Substitutions in a minibinder against a Cytophagales tetratricopeptide repeat protein

The starting design is an 80-residue minibinder that lays two helices and their connecting loop against a largely helical surface of its target, a tetratricopeptide repeat protein from Cytophagales. All structures and binding outcomes here are computed, not measured.

Target: MNTERIKLLEKFIAEDPDDAFSRYALALELSNDDPNKAVTILLALIKDNPQYVPTYYQVGLLLLDQNRLEEAKIILEQGIKTARLQNEHKAATELKQLFEELD

Starting design: EEEEEEDEDDDEVAKIKKMLKEKLKVVELFMEEVGFGGRFRIRRRRTRNSGSSNGAQASFFLDILRAWRRALKAQLRALS

Predicted complex (target, then binder):
Amino acid sequence: MNTERIKLLEKFIAEDPDDAFSRYALALELSNDDPNKAVTILLALIKDNPQYVPTYYQVGLLLLDQNRLEEAKIILEQGIKTARLQNEHKAATELKQLFEELD
Amino acid sequence: EEEEEEDEDDDEVAKIKKMLKEKLKVVELFMEEVGFGGRFRIRRRRTRNSGSSNGAQASFFLDILRAWRRALKAQLRALS
């Protein structure tokens, strides 16, 4: 966990709350040491910016790592639909592959 | 070029530029971590025998980071 980078990302978010990348990057930074907080951040990001496709992938990975498979399926299905609607076909393929591993 | 500048109307622009430069640096550091480490646990990467940076998921994150780097650089150029 890089404490200095976390503080910097929190500063970015305070100065620009609509910055999806900064919120996403903060969750990435916390994913190993505080995965529940990372999931919380990413779920809020989905609500605030549902078209930011990377969020769905990262939440799906974290939920899968915690064996929260039903929640992961729901998030990944949302991500696949979102990526397809935005013509982000590479992202949709990656999300679908991860979704298929939940079977 | 850092100067105690004349035009206070541009103070907001200078602040935004500084923030964008800091974000760009963070993005580049993440790119190094993703490209070189198994920082992100990825179940589908079991096929990568080595356990290192190769894999579809590392490529996915690098593509995202590259897109943000391009966007940040474009925003900086637009602000001159």

On the binder's first helix, V26 rests against target L8 and F12, while E22, K23 and E33 form salt bridges. In the loop, F40 touches target L28 and R44 pairs with target E101. The second helix sets F60 against target Y57, I64 against target P54, and L65 and W68 against target F21. Each variant is built on the best design so far and compared with it.

Problem: If R45N were adopted, would it be worth keeping?

Solution: Not especially; predicted binding barely changes. Neither arginine nor asparagine holds a steady target contact at this loop position.

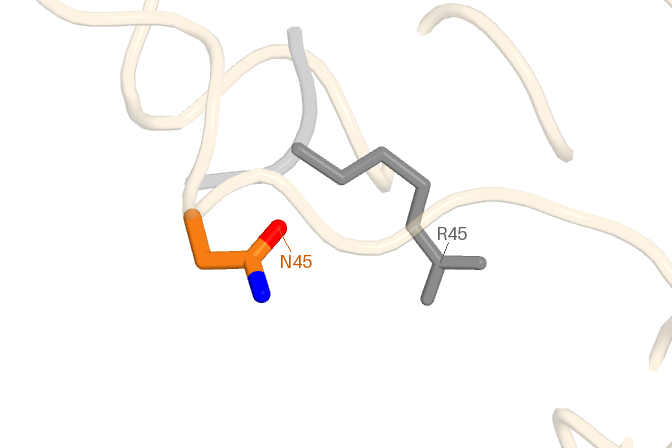
R45N, with the old binder overlaid on the new pose, the old side chain gray and the new orange; target residues, blue elsewhere, are too distant to appear. Dashes in these pictures mark polar contacts in a single prediction; some don't hold up in repeat predictions, and the text doesn't count them.

Problem: Is R39K+R44P harmful or helpful?

Solution: Neither, according to the prediction. Binder position 39 only grazes the target either way. Proline gives up binder R44's contact with target L98 and salt bridge to E101, suggesting these are dispensable.

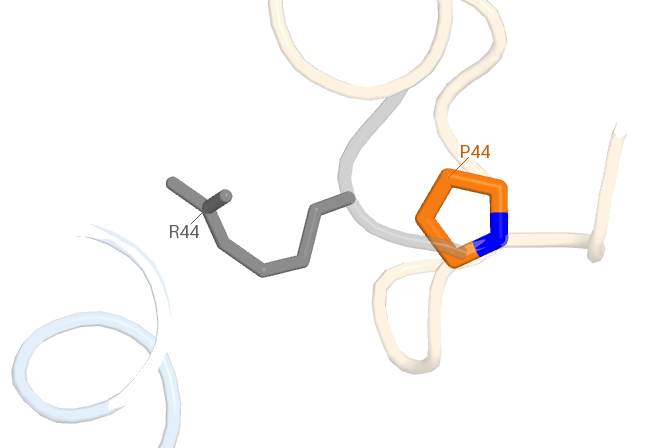
R44P, with the old binder overlaid on the new pose and no target residue near enough to draw.

Problem: Suppose F40W+R43Y+F60K were introduced. What would happen to binding?

Solution: Little change is predicted. Binder W40 reaches beyond target L28 to R5 and E29, and binder Y43 finds target L61. Binder K60 stays on target Y57, loses A91 and forms a salt bridge with E94. Gains and losses may cancel.

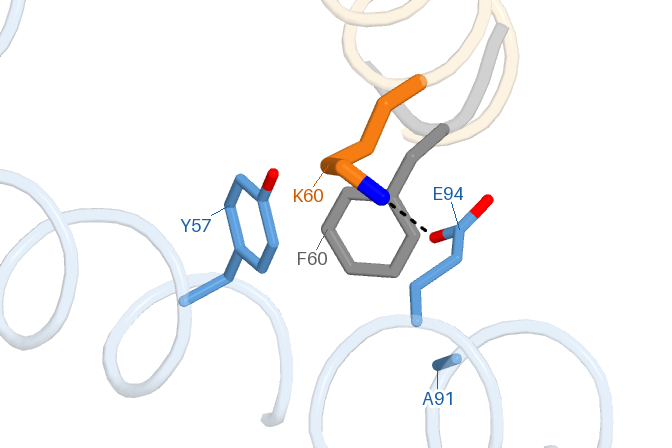
F60K beside target Y57, A91 and E94.

Problem: Were the binder to carry E22F+F60W+F61Y, how would it fare?

Solution: It is predicted to do worse, and cannot be placed reliably on the target. E22F removes the acid paired with target K11, while the larger aromatics might crowd target Y57 and Y24. None can be blamed individually.

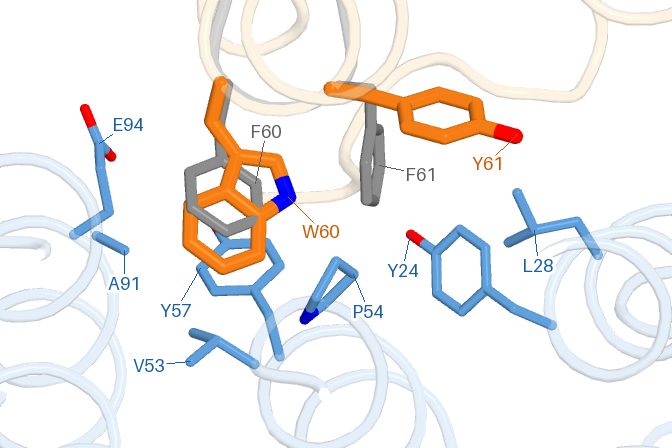
F60W+F61Y, with target residues including Y24, L28, P54 and Y57.

Problem: Does binding get worse or better with R44K?

Solution: Neither, by the computed comparison. Lysine keeps the charge but loses hold of target L98 and E101, and binder F61 leaves target Y24. The starting design remains the reference.

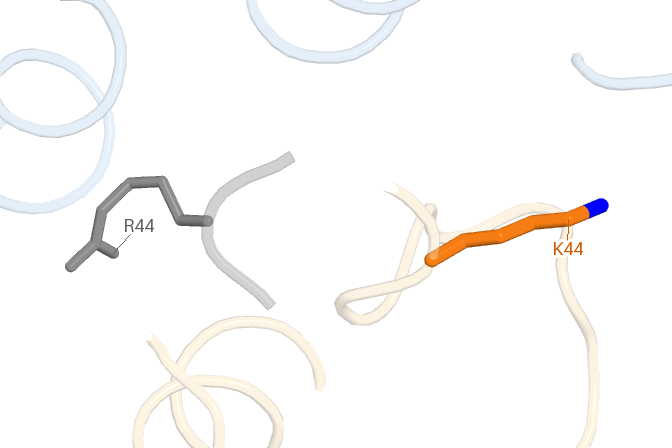
R44K, with the old binder overlaid on the new pose and no target residue within drawing range.

Problem: If D63R were adopted, would it be worth keeping?

Solution: Yes, predicted binding improves, and D63R is carried forward. Aspartate forms a salt bridge with target K90; arginine pairs with target E94 instead and lies against K90. The new pairing and the longer side chain's packing apparently outweigh the neighbouring like charge.

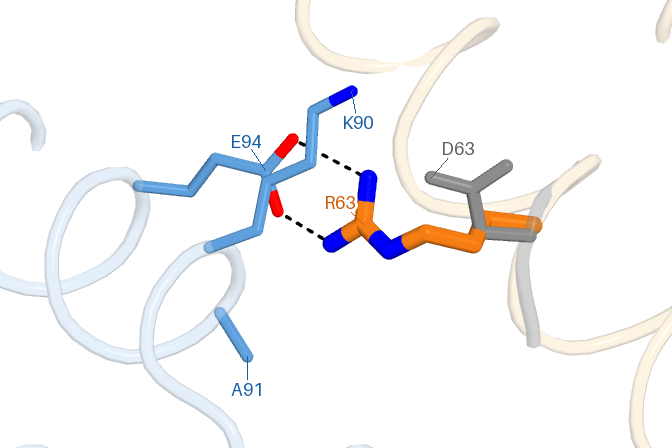
D63R beside target K90, A91 and E94.

Problem: Is E22R+K23R harmful or helpful?

Solution: Very harmful, the prediction suggests, and no reliable bound arrangement emerges. E22R turns the partner of target K11 into a like charge, a plausible cause. K23R keeps its charge but could also disturb the fit at target F12 and D19.

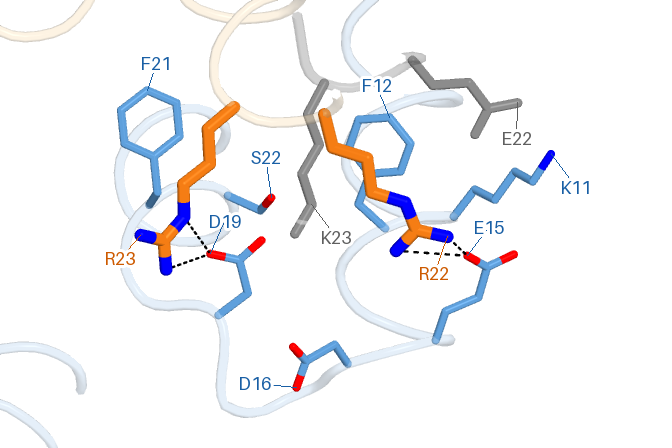
E22R+K23R, with target residues including K11, F12, D16 and D19.

Problem: Suppose R44L were introduced. What would happen to binding?

Solution: It is expected to improve, and R44L is kept. In the best design so far, binder R44 no longer has a steady partner, whereas leucine settles against target D65. A compact nonpolar side chain may seat the loop as proline and lysine did not, although those were tried before D63R.

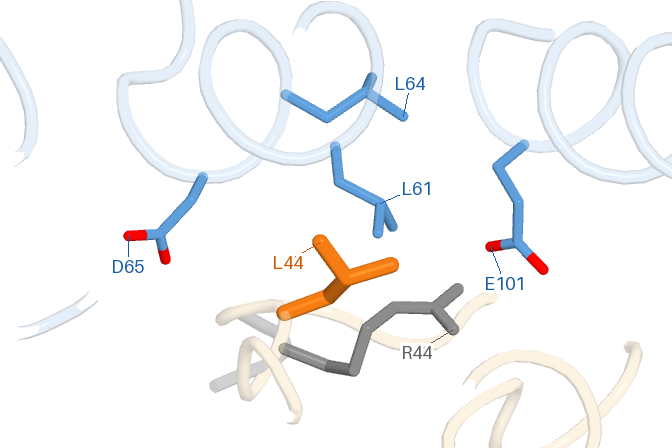
R44L beside target L61, L64, D65 and E101.

Problem: Were the binder to carry Q57R, how would it fare?

Solution: Worse, as modelled, so glutamine stays. Arginine retains contact with target Y57 and L61 and adds a salt bridge to E101. Meanwhile the binder's loop contacts shift, with R39 and F40 both losing target E29. That may offset the gain, though the contacts give no clear explanation.

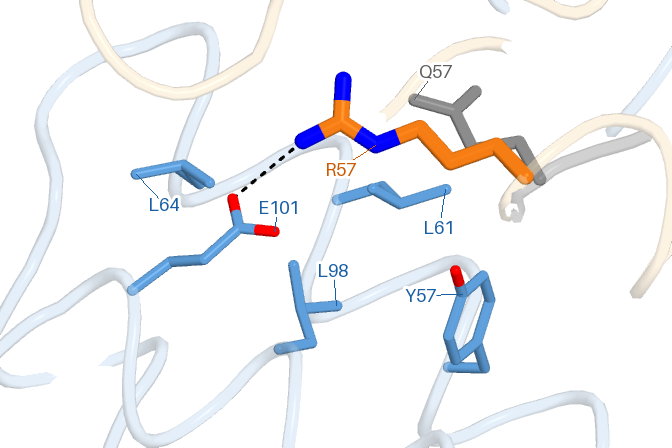
Q57R, with target residues including Y57, L61 and E101.

Problem: Does binding get worse or better with F60I+I64F+W68Y?

Solution: Better, by prediction, and all three are kept. Binder I60 preserves the contacts with target P54, Y57 and E94 and adds A91. Binder F64 leaves target F21 and spreads across Y52, V53, P54 and E88. Binder Y68 stays on target F21 and gains a hydrogen bond to D19. The first helix also gains contact with target F21. Redistributing bulk may seat both helices better, but the credit belongs to the set.

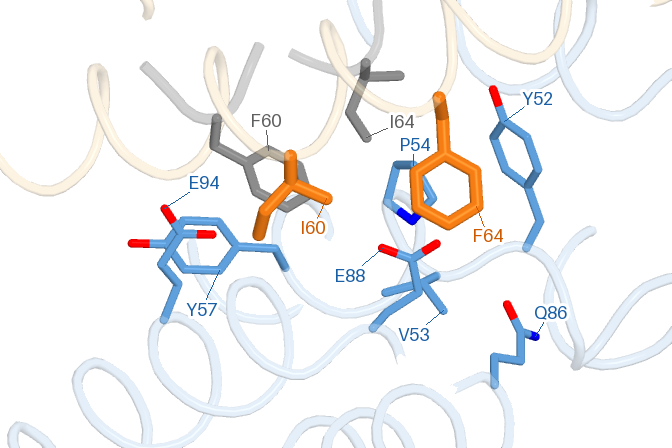
F60I+I64F, with target residues including Y52, V53, P54 and Y57.

Problem: If F30R+I60W+Y68N were adopted, would it be worth keeping?

Solution: No, predicted binding declines sharply, and the binder's placement becomes uncertain. F30R puts a charge where a ring covered target L9, F21 and A25. I60W adds bulk by target Y57, and Y68N removes another ring from target F21. Any of these could contribute.

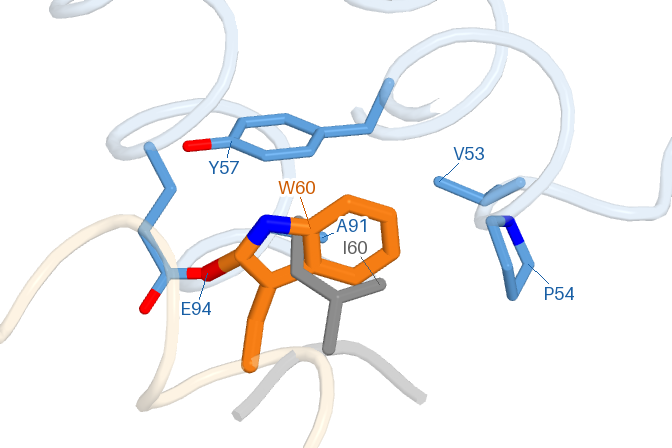
I60W with target V53, P54, Y57, A91 and E94.

Problem: Is R45K harmful or helpful?

Solution: Neither, as computed, and arginine stays. Both residues hydrogen-bond to target D65 through their own backbone, which may be why the side chain matters little.

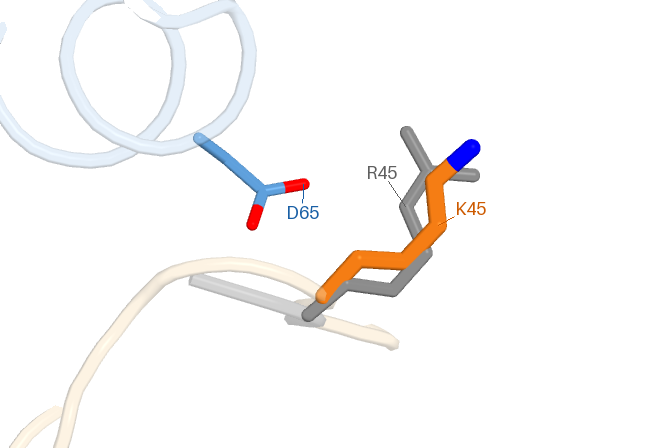
R45K beside target D65.

Problem: Suppose Q57R were introduced into the remodelled second helix. What would happen?

Solution: Little change in binding is predicted this time, and it is not kept. Arginine stays on target Y57, trading glutamine's hydrogen bond to target Y24 for contact with L28 and L61, seemingly an even exchange.

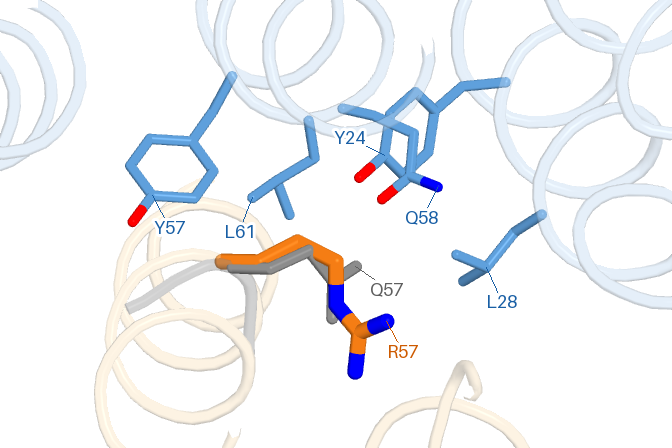
Q57R beside target Y24, L28, Y57, Q58 and L61.

Problem: Were the binder to carry L29E+S53Q, how would it fare?

Solution: It is predicted to do better, and both are carried forward. Binder L29 has no steady partner, but glutamate there forms a salt bridge with target R5. Binder Q53, longer than serine, keeps target L61, reaches L98 and hydrogen-bonds to E101. Either or both could be responsible.

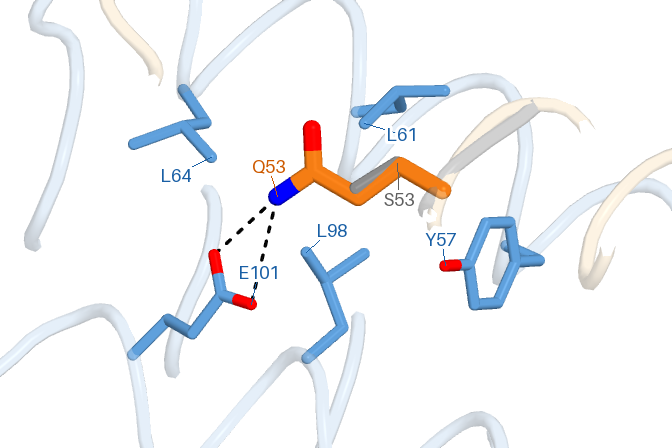
S53Q, with target residues including L61, L98 and E101.

Problem: Does binding get worse or better with I42P+Y68W?

Solution: Far worse, by prediction. Proline loses isoleucine's contact with target L28 and may constrain the loop. Tryptophan touches target F21, S22 and A25 but forfeits the hydrogen bond to D19, while binder V26 and V27 lose target F21. The larger ring may displace the first helix, though its effect cannot be separated from the proline's.

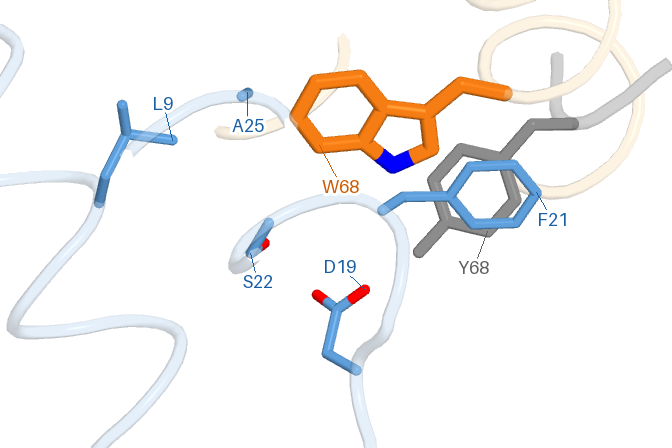
Y68W beside target L9, D19, F21, S22 and A25.

Problem: If R45N+A56T+Q57R were adopted, would it be worth keeping?

Solution: No, modelled binding declines. The backbone hydrogen bond from binder position 45 moves from target D65 to N32, and binder R41 loses its own bond to target N32. Binder T56 keeps alanine's partners, while binder R57 hydrogen-bonds to target Q58 instead of Y24. The rearranged loop or the arginine may be the cause.

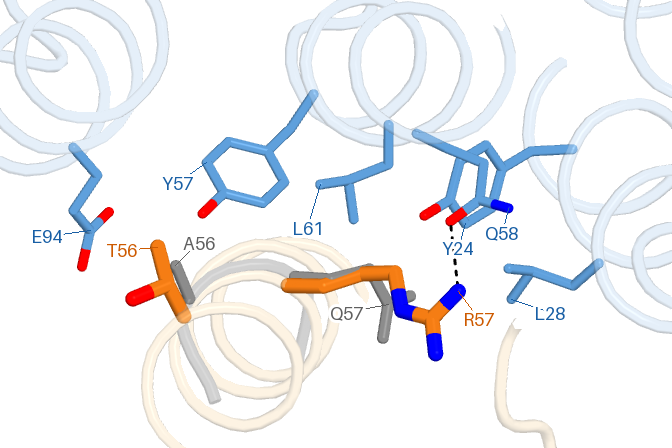
A56T+Q57R, with target residues including Y24, Y57, Q58 and E94.

The best design overall carries L29E+R44L+S53Q+F60I+D63R+I64F+W68Y. It is predicted to bind far better than the start, with a confidently modelled interface.

Final design: EEEEEEDEDDDEVAKIKKMLKEKLKVVEEFMEEVGFGGRFRIRLRRTRNSGSQNGAQASIFLRFLRAYRRALKAQLRALS

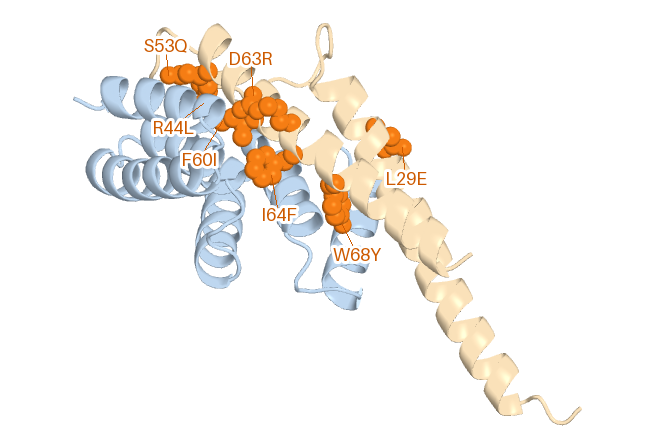
The final complex, target pale blue and binder pale orange, with side chains that differ from the start as orange spheres.

The predictions favor a nonpolar centre edged with polar partners. On the binder's first helix, that means nonpolar V26, V27 and F30 around target F21, acids at 22, 29 and 33 for target K11 and R5, and lysine at 23 for target D16 and D19. On the second helix, they favor I60, F64 and Y68 together, covering target Y57, P54 and F21, with glutamines at binder 53 and 57 for hydrogen bonds and arginine at binder 63 for target E94. The loop holds target N32 and D65 largely through its backbone, with nonpolar binder F40 and I42 on target L28 and binder L44 on target L61 and D65.

Among binder substitutions, Q57R brings no predicted gain in any setting tried. The predictions also caution against losing the acid at 22 or the rings at 30 and 68, placing tryptophan at 60 or proline at 42, and restoring tryptophan at 68, although each of these warnings rests on combined substitutions.